# Fitting a helical minibinder to an Hsp90 activator-like protein

An aromatic hollow with an acidic rim poses a double problem: a binder has to cover nonpolar surface while accommodating carboxylates that are costly to strip of water. Such was the site on the target, an Activator of Hsp90 ATPase-like protein from Microbacteriaceae, addressed here with a 94-residue minibinder. Every structure and binding outcome described below was computed rather than measured.

Target sequence: MTEYFTVTRTLRAPRELVFETLTKPEHFAVWFGTAEVEVPQDTLTMEVRPGGAFRAVMHLPDGHRIDWSGEYKVVEPPSHLAMTLTDQPGDDTGLPVLFDLEETADGTVLTIRQDRSDFTDEQVAATIAGYNSFIDDIERVLERLQA

Starting binder: EEEEEEEEEEEPEEVSEPEREALEKMSDSTLAKLLWAFYILVQNYRRRRRRARRRRRRRSRRGRRRRRRRRRQFLQYRGLIPGIRRIFRRRAAR

Structure prediction before any mutation:
């Protein structure tokens, strides 16, 4: 039995626009990074289709870098996206992160789900805080796009 | 058949002074994203090791060098986690 944890957030934007922030490199690069952790758009590969590749580079200010790779598993615009995330090309043991978008009267409810695996409660909480930080930046991108 | 293997003994990575100073300057938002990243990468490493143990693979010289490189990367990620957690604890106490 797979145990998931979830992060849920209501975003004031149409579901299609939210989906674009998750799937277009010009938006993804903005929220996946920060002022301190650069994610150059030209390092992104986003072949947004089942079986397509994901690549990104995070540059840490101390000279470290994270070479992200992954594979899209589910792509059903504008409502469902699933992809794996790893630092190892070809790693098929990675569990997917699931994104679900539901249209509501007030906007879009974004639900992110991830397999808990062997995470402790503290590790789950830290991971949720990271997802909320990403979503805060997605919200800023959405605000700019609708201005 | 098991091949001769020379693995480096696993040692905790210590955060260097410049690394600690860089982390201290980061926003809570950025540190939260980095913890997210490091926990994902640690999880991936553990899953890869579990699968490798189950499959009982012949290990080559090229494979040993690649594995050492990835292990060093993993230890770096794991070593940064306590540094970030200490920063959050200090900021919460203020």
């Amino acid at each position: 039995m797979t145990e998931y944890f979830t992060v849920t957030r209501t975003l004031r934007a149409p579901r299609e626009l939210v989906f674009e922030t998750l799937t277009k490199p010009e938006h993804f690069a903005v929220w996946f990074g920060t002022a301190e952790v650069e994610v150059p758009q030209d390092t992104l590969t986003m072949e947004v289709r089942p079986g397509g590749a994901f690549r990104a580079v995070m540059h840490l200010p101390d000279g470290h870098r994270i070479d992200w790779s992954g594979e899209y598993k589910v792509v059903e615009p504008p409502s469902h996206l699933a992809m794996t995330l790893t630092d190892q090309p070809g790693d098929d043991t990675g569990l997917p992160v699931l994104f679900d978008l539901e249209e509501t009267a007030d906007g879009t409810v974004l639900t992110i789900r991830q397999d808990r695996s062997d995470f402790t409660d503290e590790q789950v909480a830290a991971t949720i805080a990271g997802y909320n930080s990403f979503i805060d930046d997605i919200e800023r991108v959405l605000e700019r796009l609708q201005a | 058949e098991e091949e001769e293997e020379e693995e480096e003994e696993e040692e905790p990575e210590e955060v260097s002074e410049p690394e600690r100073e860089a982390l201290e300057k980061m926003s809570d938002s950025t540190l939260a994203k980095l913890l997210w990243a490091f926990y994902i990468l640690v999880q991936n490493y553990r899953r890869r090791r579990r699968r490798a143990r189950r499959r009982r693979r012949r290990r080559s010289r090229r494979g040993r060098r690649r594995r050492r490189r990835r292990r060093r990367q993993f230890l770096q990620y794991r070593g940064l986690i306590p540094g970030i957690r200490r920063i959050f604890r200090r900021r919460a106490a203020r």

The binder's second helix supplied most of the starting interface. Its W36 lay among target F32, W68, L85, Y131 and F134, while its K33, R48 and R51 paired with aspartates on the rim. The first and third helices touched the edges. Each mutant was made from, and compared with, the best sequence so far, called the working design.

## 1. K33W + Y77V

K33W + Y77V caused a large predicted loss. Binder K33 had formed a salt bridge with target D137 and hydrogen bonds to the backbone of W31 and G33. Tryptophan reached nonpolar target residues, including V37, V39 and M58, but made none of those polar links. That probably mattered, although valine also removed the light contacts of binder Y77.

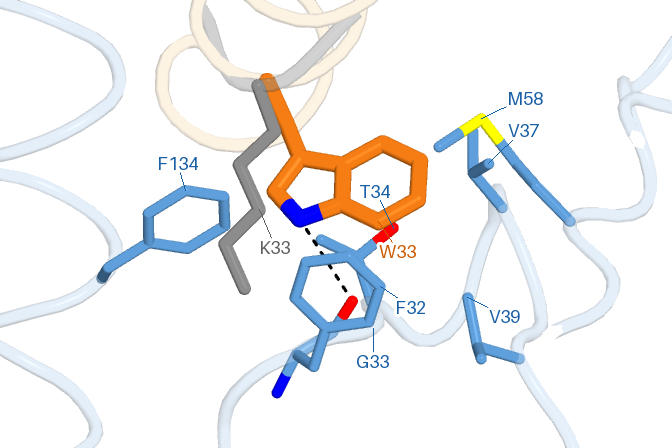
K33W beside target F32, G33, V37, M58 and F134, with the old side chain gray, the new one orange and target residues blue. Each close-up shows one of several predicted models, with close polar atoms joined by dashes; only those that persist from model to model count as bonds in the text.

## 2. A22S + L34G

Predicted affinity fell sharply with A22S + L34G. Binder L34 had rested against target V37 and L60, while A22 had only grazed target D62, and neither replacement held a steady contact. Glycine removes nonpolar surface and tends to loosen helices, making it the likelier cause, though it was not tested alone.

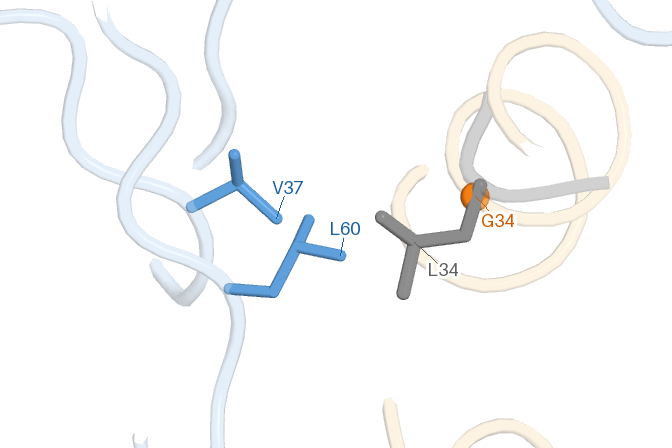
L34G beside target V37 and L60.

## 3. Q43D + R85Y

Q43D + R85Y left predicted binding about level and was not kept. Aspartate preserved the hydrogen bond to target S117 but brought negative charge near D118. Tyrosine exchanged a salt bridge with target E122 for simple packing. Both changes looked electrostatically unfavorable, so the contacts did not readily explain the tolerance.

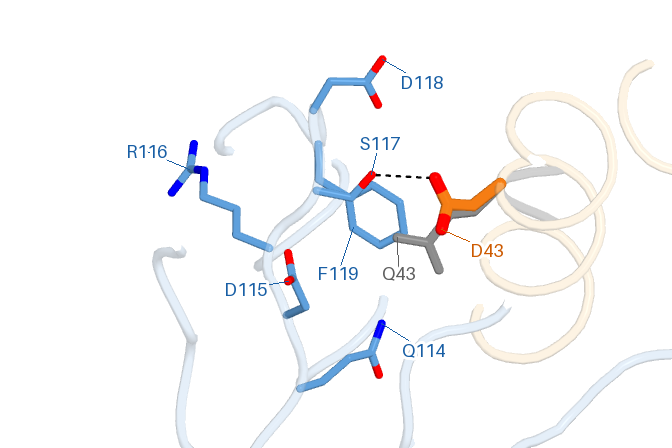
Q43D alongside the target stretch from Q114 to F119.

## 4. A32G + F38I

The modelled interaction became much weaker with A32G + F38I. Binder A32 had brushed target A129, G130 and S133, and binder F38 had lightly met target L60 and I66. The mutant could not be placed reliably, leaving its contacts unknown. Glycine and a β-branched isoleucine may together have unsettled the main binding helix.

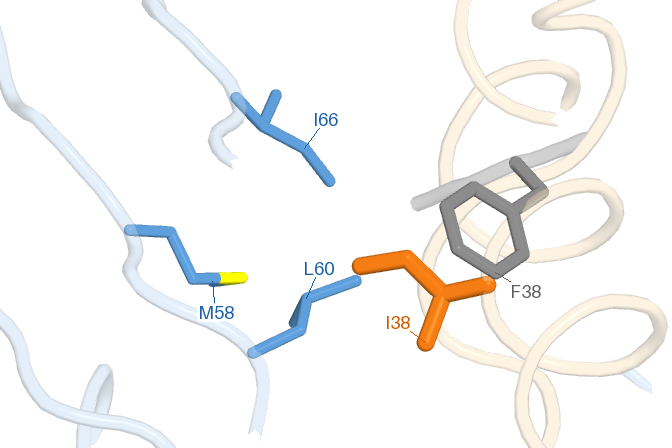
F38I with target M58, L60 and I66.

## 5. A22R + R85L

A22R + R85L made little difference to predicted affinity and was set aside. The new arginine lay against target P61 and D62, while leucine gave up the salt bridge to target E122. Binder M26 and S27 also lost contact with target E36. Gains and losses may have cancelled.

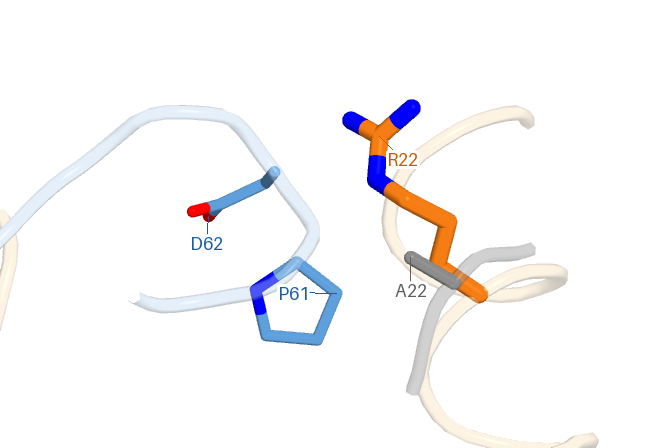
A22R next to target P61 and D62.

## 6. M26V + Y77F

M26V + Y77F was predicted to diminish binding, so the starting sequence remained the working design. Valine retained methionine's contacts with target E36 and P61. Phenylalanine settled against target H64 and I66, whereas tyrosine had skimmed R65, I66 and D87. With packing preserved or extended, the contacts offered no clear reason for the loss.

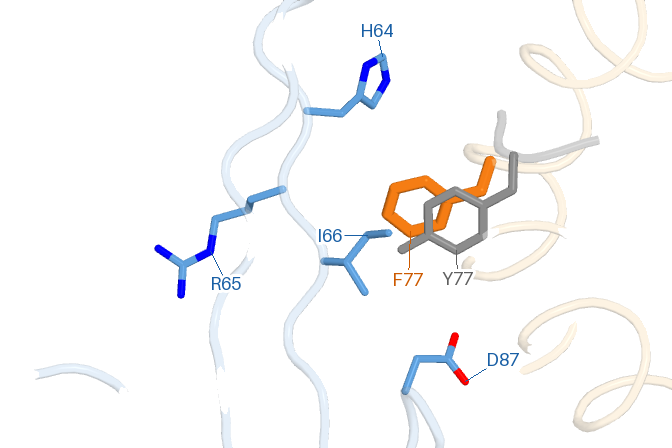
Y77F near target H64, R65, I66 and D87.

## 7. E19M + A32R

E19M + A32R produced a predicted gain and became the working design. Binder E19 had hydrogen-bonded to target H64, but its carboxylate sat close to that of D62. Uncharged methionine packed against target P61, D62 and H64, and binder S16, P18 and A22 gained contacts with the same turn. Relief of repulsion plausibly let this end of the binder settle in. However, the new R32 also leaned on target A129, so the credit could not be divided. The gain came despite binder S29 losing its hydrogen bonding to target S133.

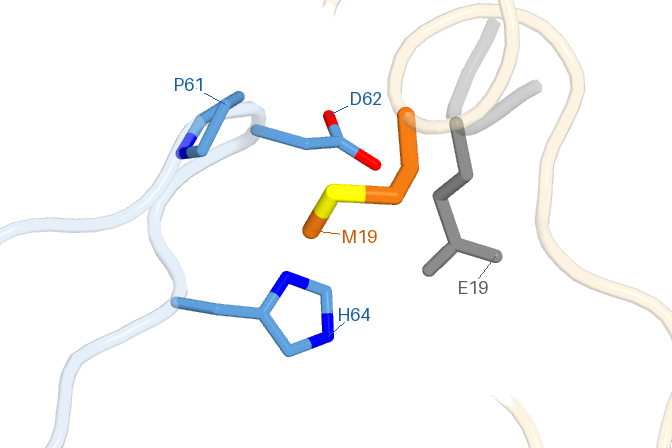
E19M beside target P61, D62 and H64.

## 8. R70Q + Q76M

Predicted affinity increased with R70Q + Q76M, and both replacements were carried forward. Glutamine kept the hydrogen bond and packing that arginine had made with target Q88. Methionine turned a glancing contact with target H64 into steady packing, and binder M26 additionally reached target V37. A flexible nonpolar chain against the histidine ring could explain the gain, although removing a charge from an arginine-rich helix might also have helped.

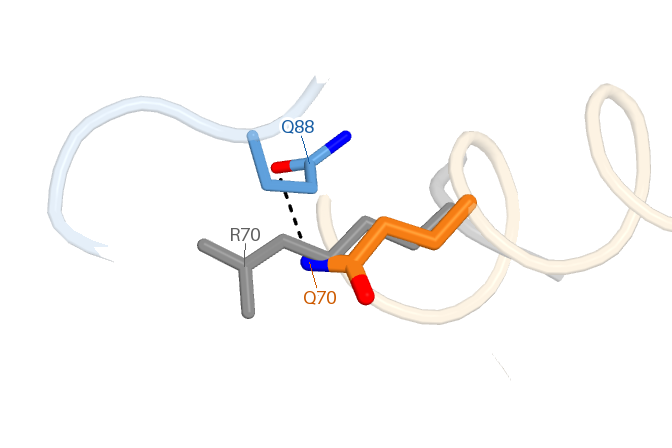
R70Q next to target Q88.

## 9. I40N + Q43A

I40N + Q43A was roughly neutral for predicted binding and was not adopted. In the working design, binder I40 made only marginal contact with target L85, Q114, F119 and Y131, and asparagine found a hydrogen bond to Q114. Alanine still touched target F119 but lost glutamine's hydrogen bonds to S117 and D118. The new polar contact may have offset those removed.

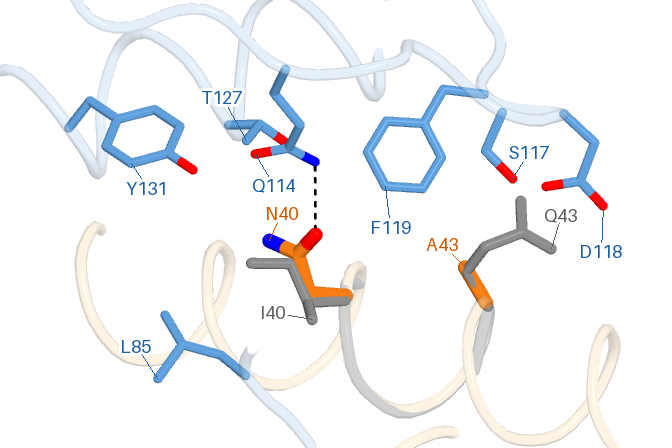
I40N and Q43A among target Q114, S117, D118, F119 and Y131.

## 10. Y39L + I40N

Y39L + I40N was predicted to diminish binding severely. Binder Y39 had covered target Q123 and A126, with I40 loosely placed beside it, but the mutant yielded no trustworthy bound arrangement. Since I40N had been tolerated in the previous mutant, suspicion fell on Y39L or on the combination, which reduced the nonpolar surface at adjacent helix positions.

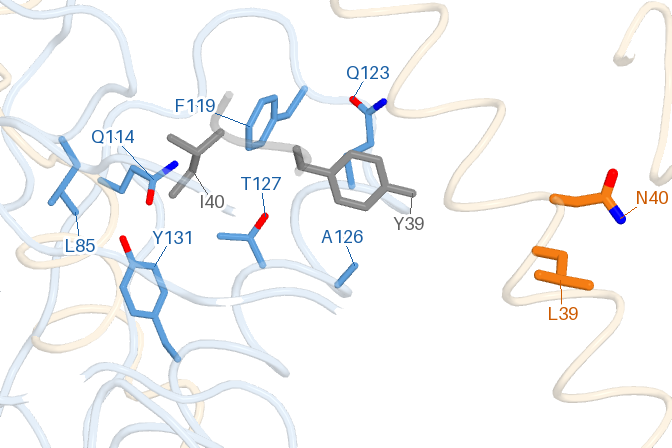
Y39L and I40N, superimposed on the working design's pose, near target Q114, F119, Q123, A126 and Y131.

## 11. E1D + L80F

With E1D + L80F, the modelled interaction was about as strong as before, and the working design stood. Binder position 1 had no lasting target contact with either side chain. Phenylalanine reached target L60, which leucine had not, but binder P18 and M26 lost their respective contacts with target D62 and V37. Packing seemed to have been redistributed without net benefit.

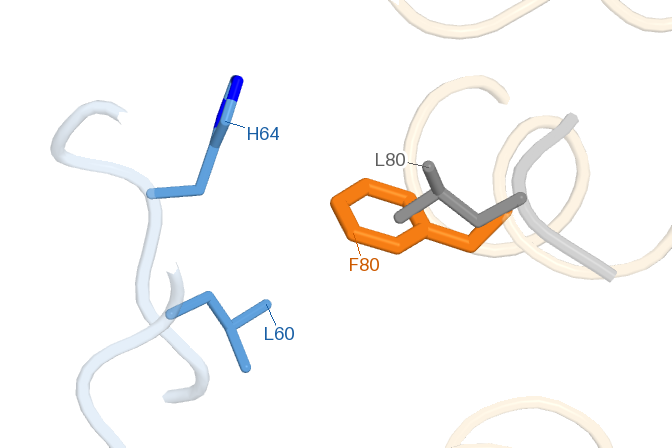
L80F near target L60 and H64.

## 12. E8D + I40N

E8D + I40N brought no clear predicted gain or loss and was dropped. Neither acid at binder position 8 engaged the target, giving a cleaner view of I40N. Asparagine again hydrogen-bonded to target Q114. As in mutant 9, binder R48 gained a hydrogen bond to target T86 while binder R47 lost its bond to the target's T93 backbone, apparently an even trade.

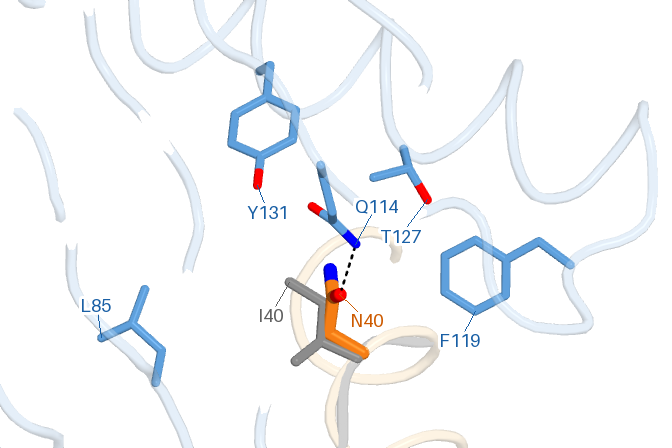
I40N among target L85, Q114, F119, T127 and Y131.

## 13. R47T + R51H

Predicted affinity hardly moved with R47T + R51H, and the arginines stayed. Binder R47 had hydrogen-bonded to the backbone of target T93, and binder R51 had paired with target D92. The shorter replacements lost those links but still rested on T93. Such polar contacts may have contributed little because water competes well at an interface's edge.

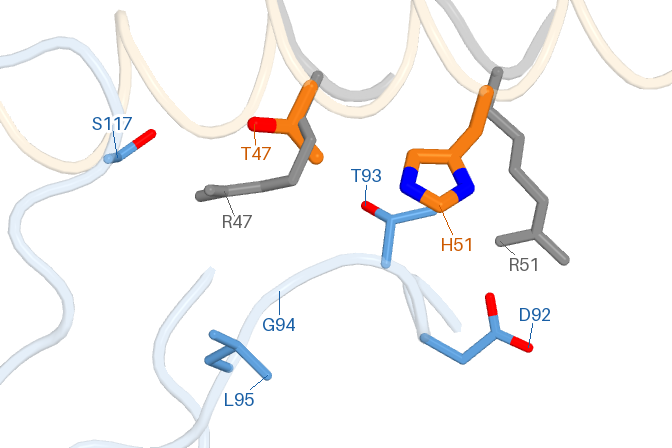
R47T and R51H beside the target loop from D92 to L95.

## 14. Y39L + R51Y

Y39L + R51Y left the modelled interaction essentially unchanged and was not retained. Leucine kept contact with target Q123 but not A126, which binder L35 now touched. The new tyrosine lay on target T93 without arginine's salt bridge to D92. Y39L and I40N had thus each been tolerated apart, suggesting that the large predicted loss in mutant 10 arose from combining them.

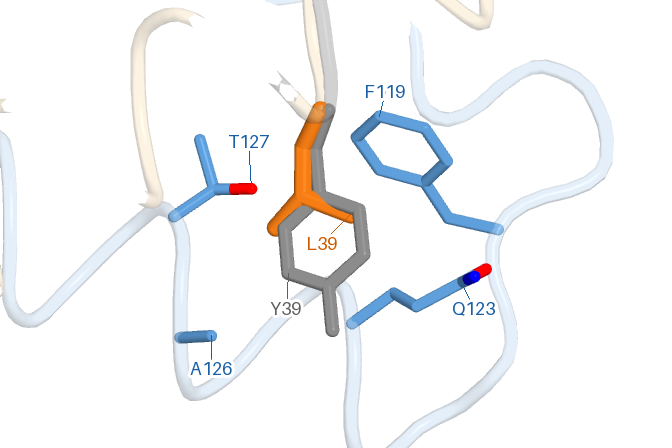
Y39L near target F119, Q123, A126 and T127.

## 15. R48G + R51E

Predicted binding held about steady with R48G + R51E, which did not displace the working design. Glycine abandoned salt bridges to target D87 and D91 and merely grazed T93. Glutamate kept the packing on target T93 but lost the pairing with D92. Tolerance of even a charge reversal suggested that this acidic loop added little to the modelled affinity.

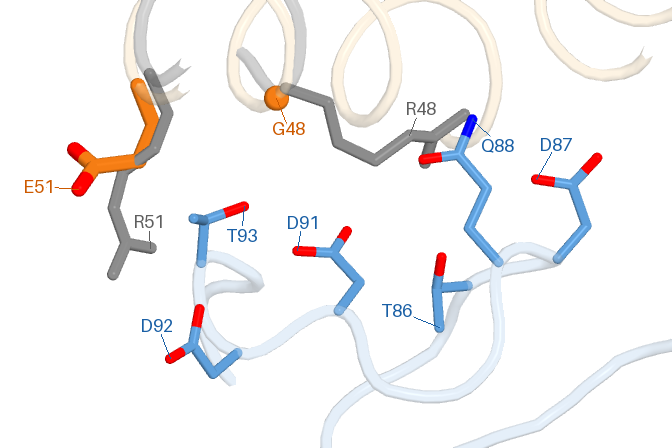
R48G and R51E beside target D87, Q88, D91, D92 and T93.

## The final design and what this target favored

The best design was mutant 8, carrying E19M + A32R + R70Q + Q76M. It showed a large predicted gain over the start, and its interface was modelled with confidence.

Final binder: EEEEEEEEEEEPEEVSEPMREALEKMSDSTLRKLLWAFYILVQNYRRRRRRARRRRRRRSRRGRRRRRRQRRQFLMYRGLIPGIRRIFRRRAAR

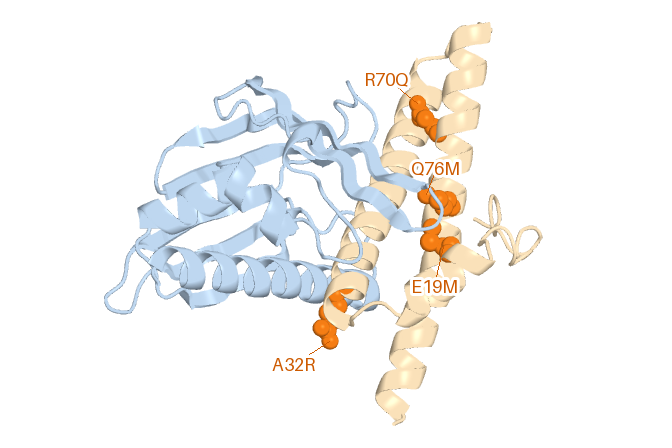
The whole final complex, with the target pale blue, the binder pale orange and side chains that differ from the start as orange spheres.

The predictions favored an intact central helix with a nonpolar face: binder W36 in the aromatic hollow, A37 and L41 against target W68, L34 against target V37, and F38 against target L60. The roles of binder W36, A37 and L41 were inferred from contacts alone, since none was replaced. Lysine appeared well suited to binder position 33, where it satisfied both the target backbone and D137.

At the edge, the favored designs placed methionines 19 and 76 against target H64 and removed the acid facing target D62. These arrived together with binder R32 against target A129 and binder Q70 hydrogen-bonded to target Q88. Binder positions 43, 47, 48, 51 and 85 were permissive, despite their hydrogen bonds and salt bridges.

The predictions argued against the pairs that put glycine at binder position 32 or 34 or tryptophan at 33, and against M26V + Y77F. They also favored keeping at least one of binder Y39 and I40, because replacements tolerated separately gave a large predicted loss together.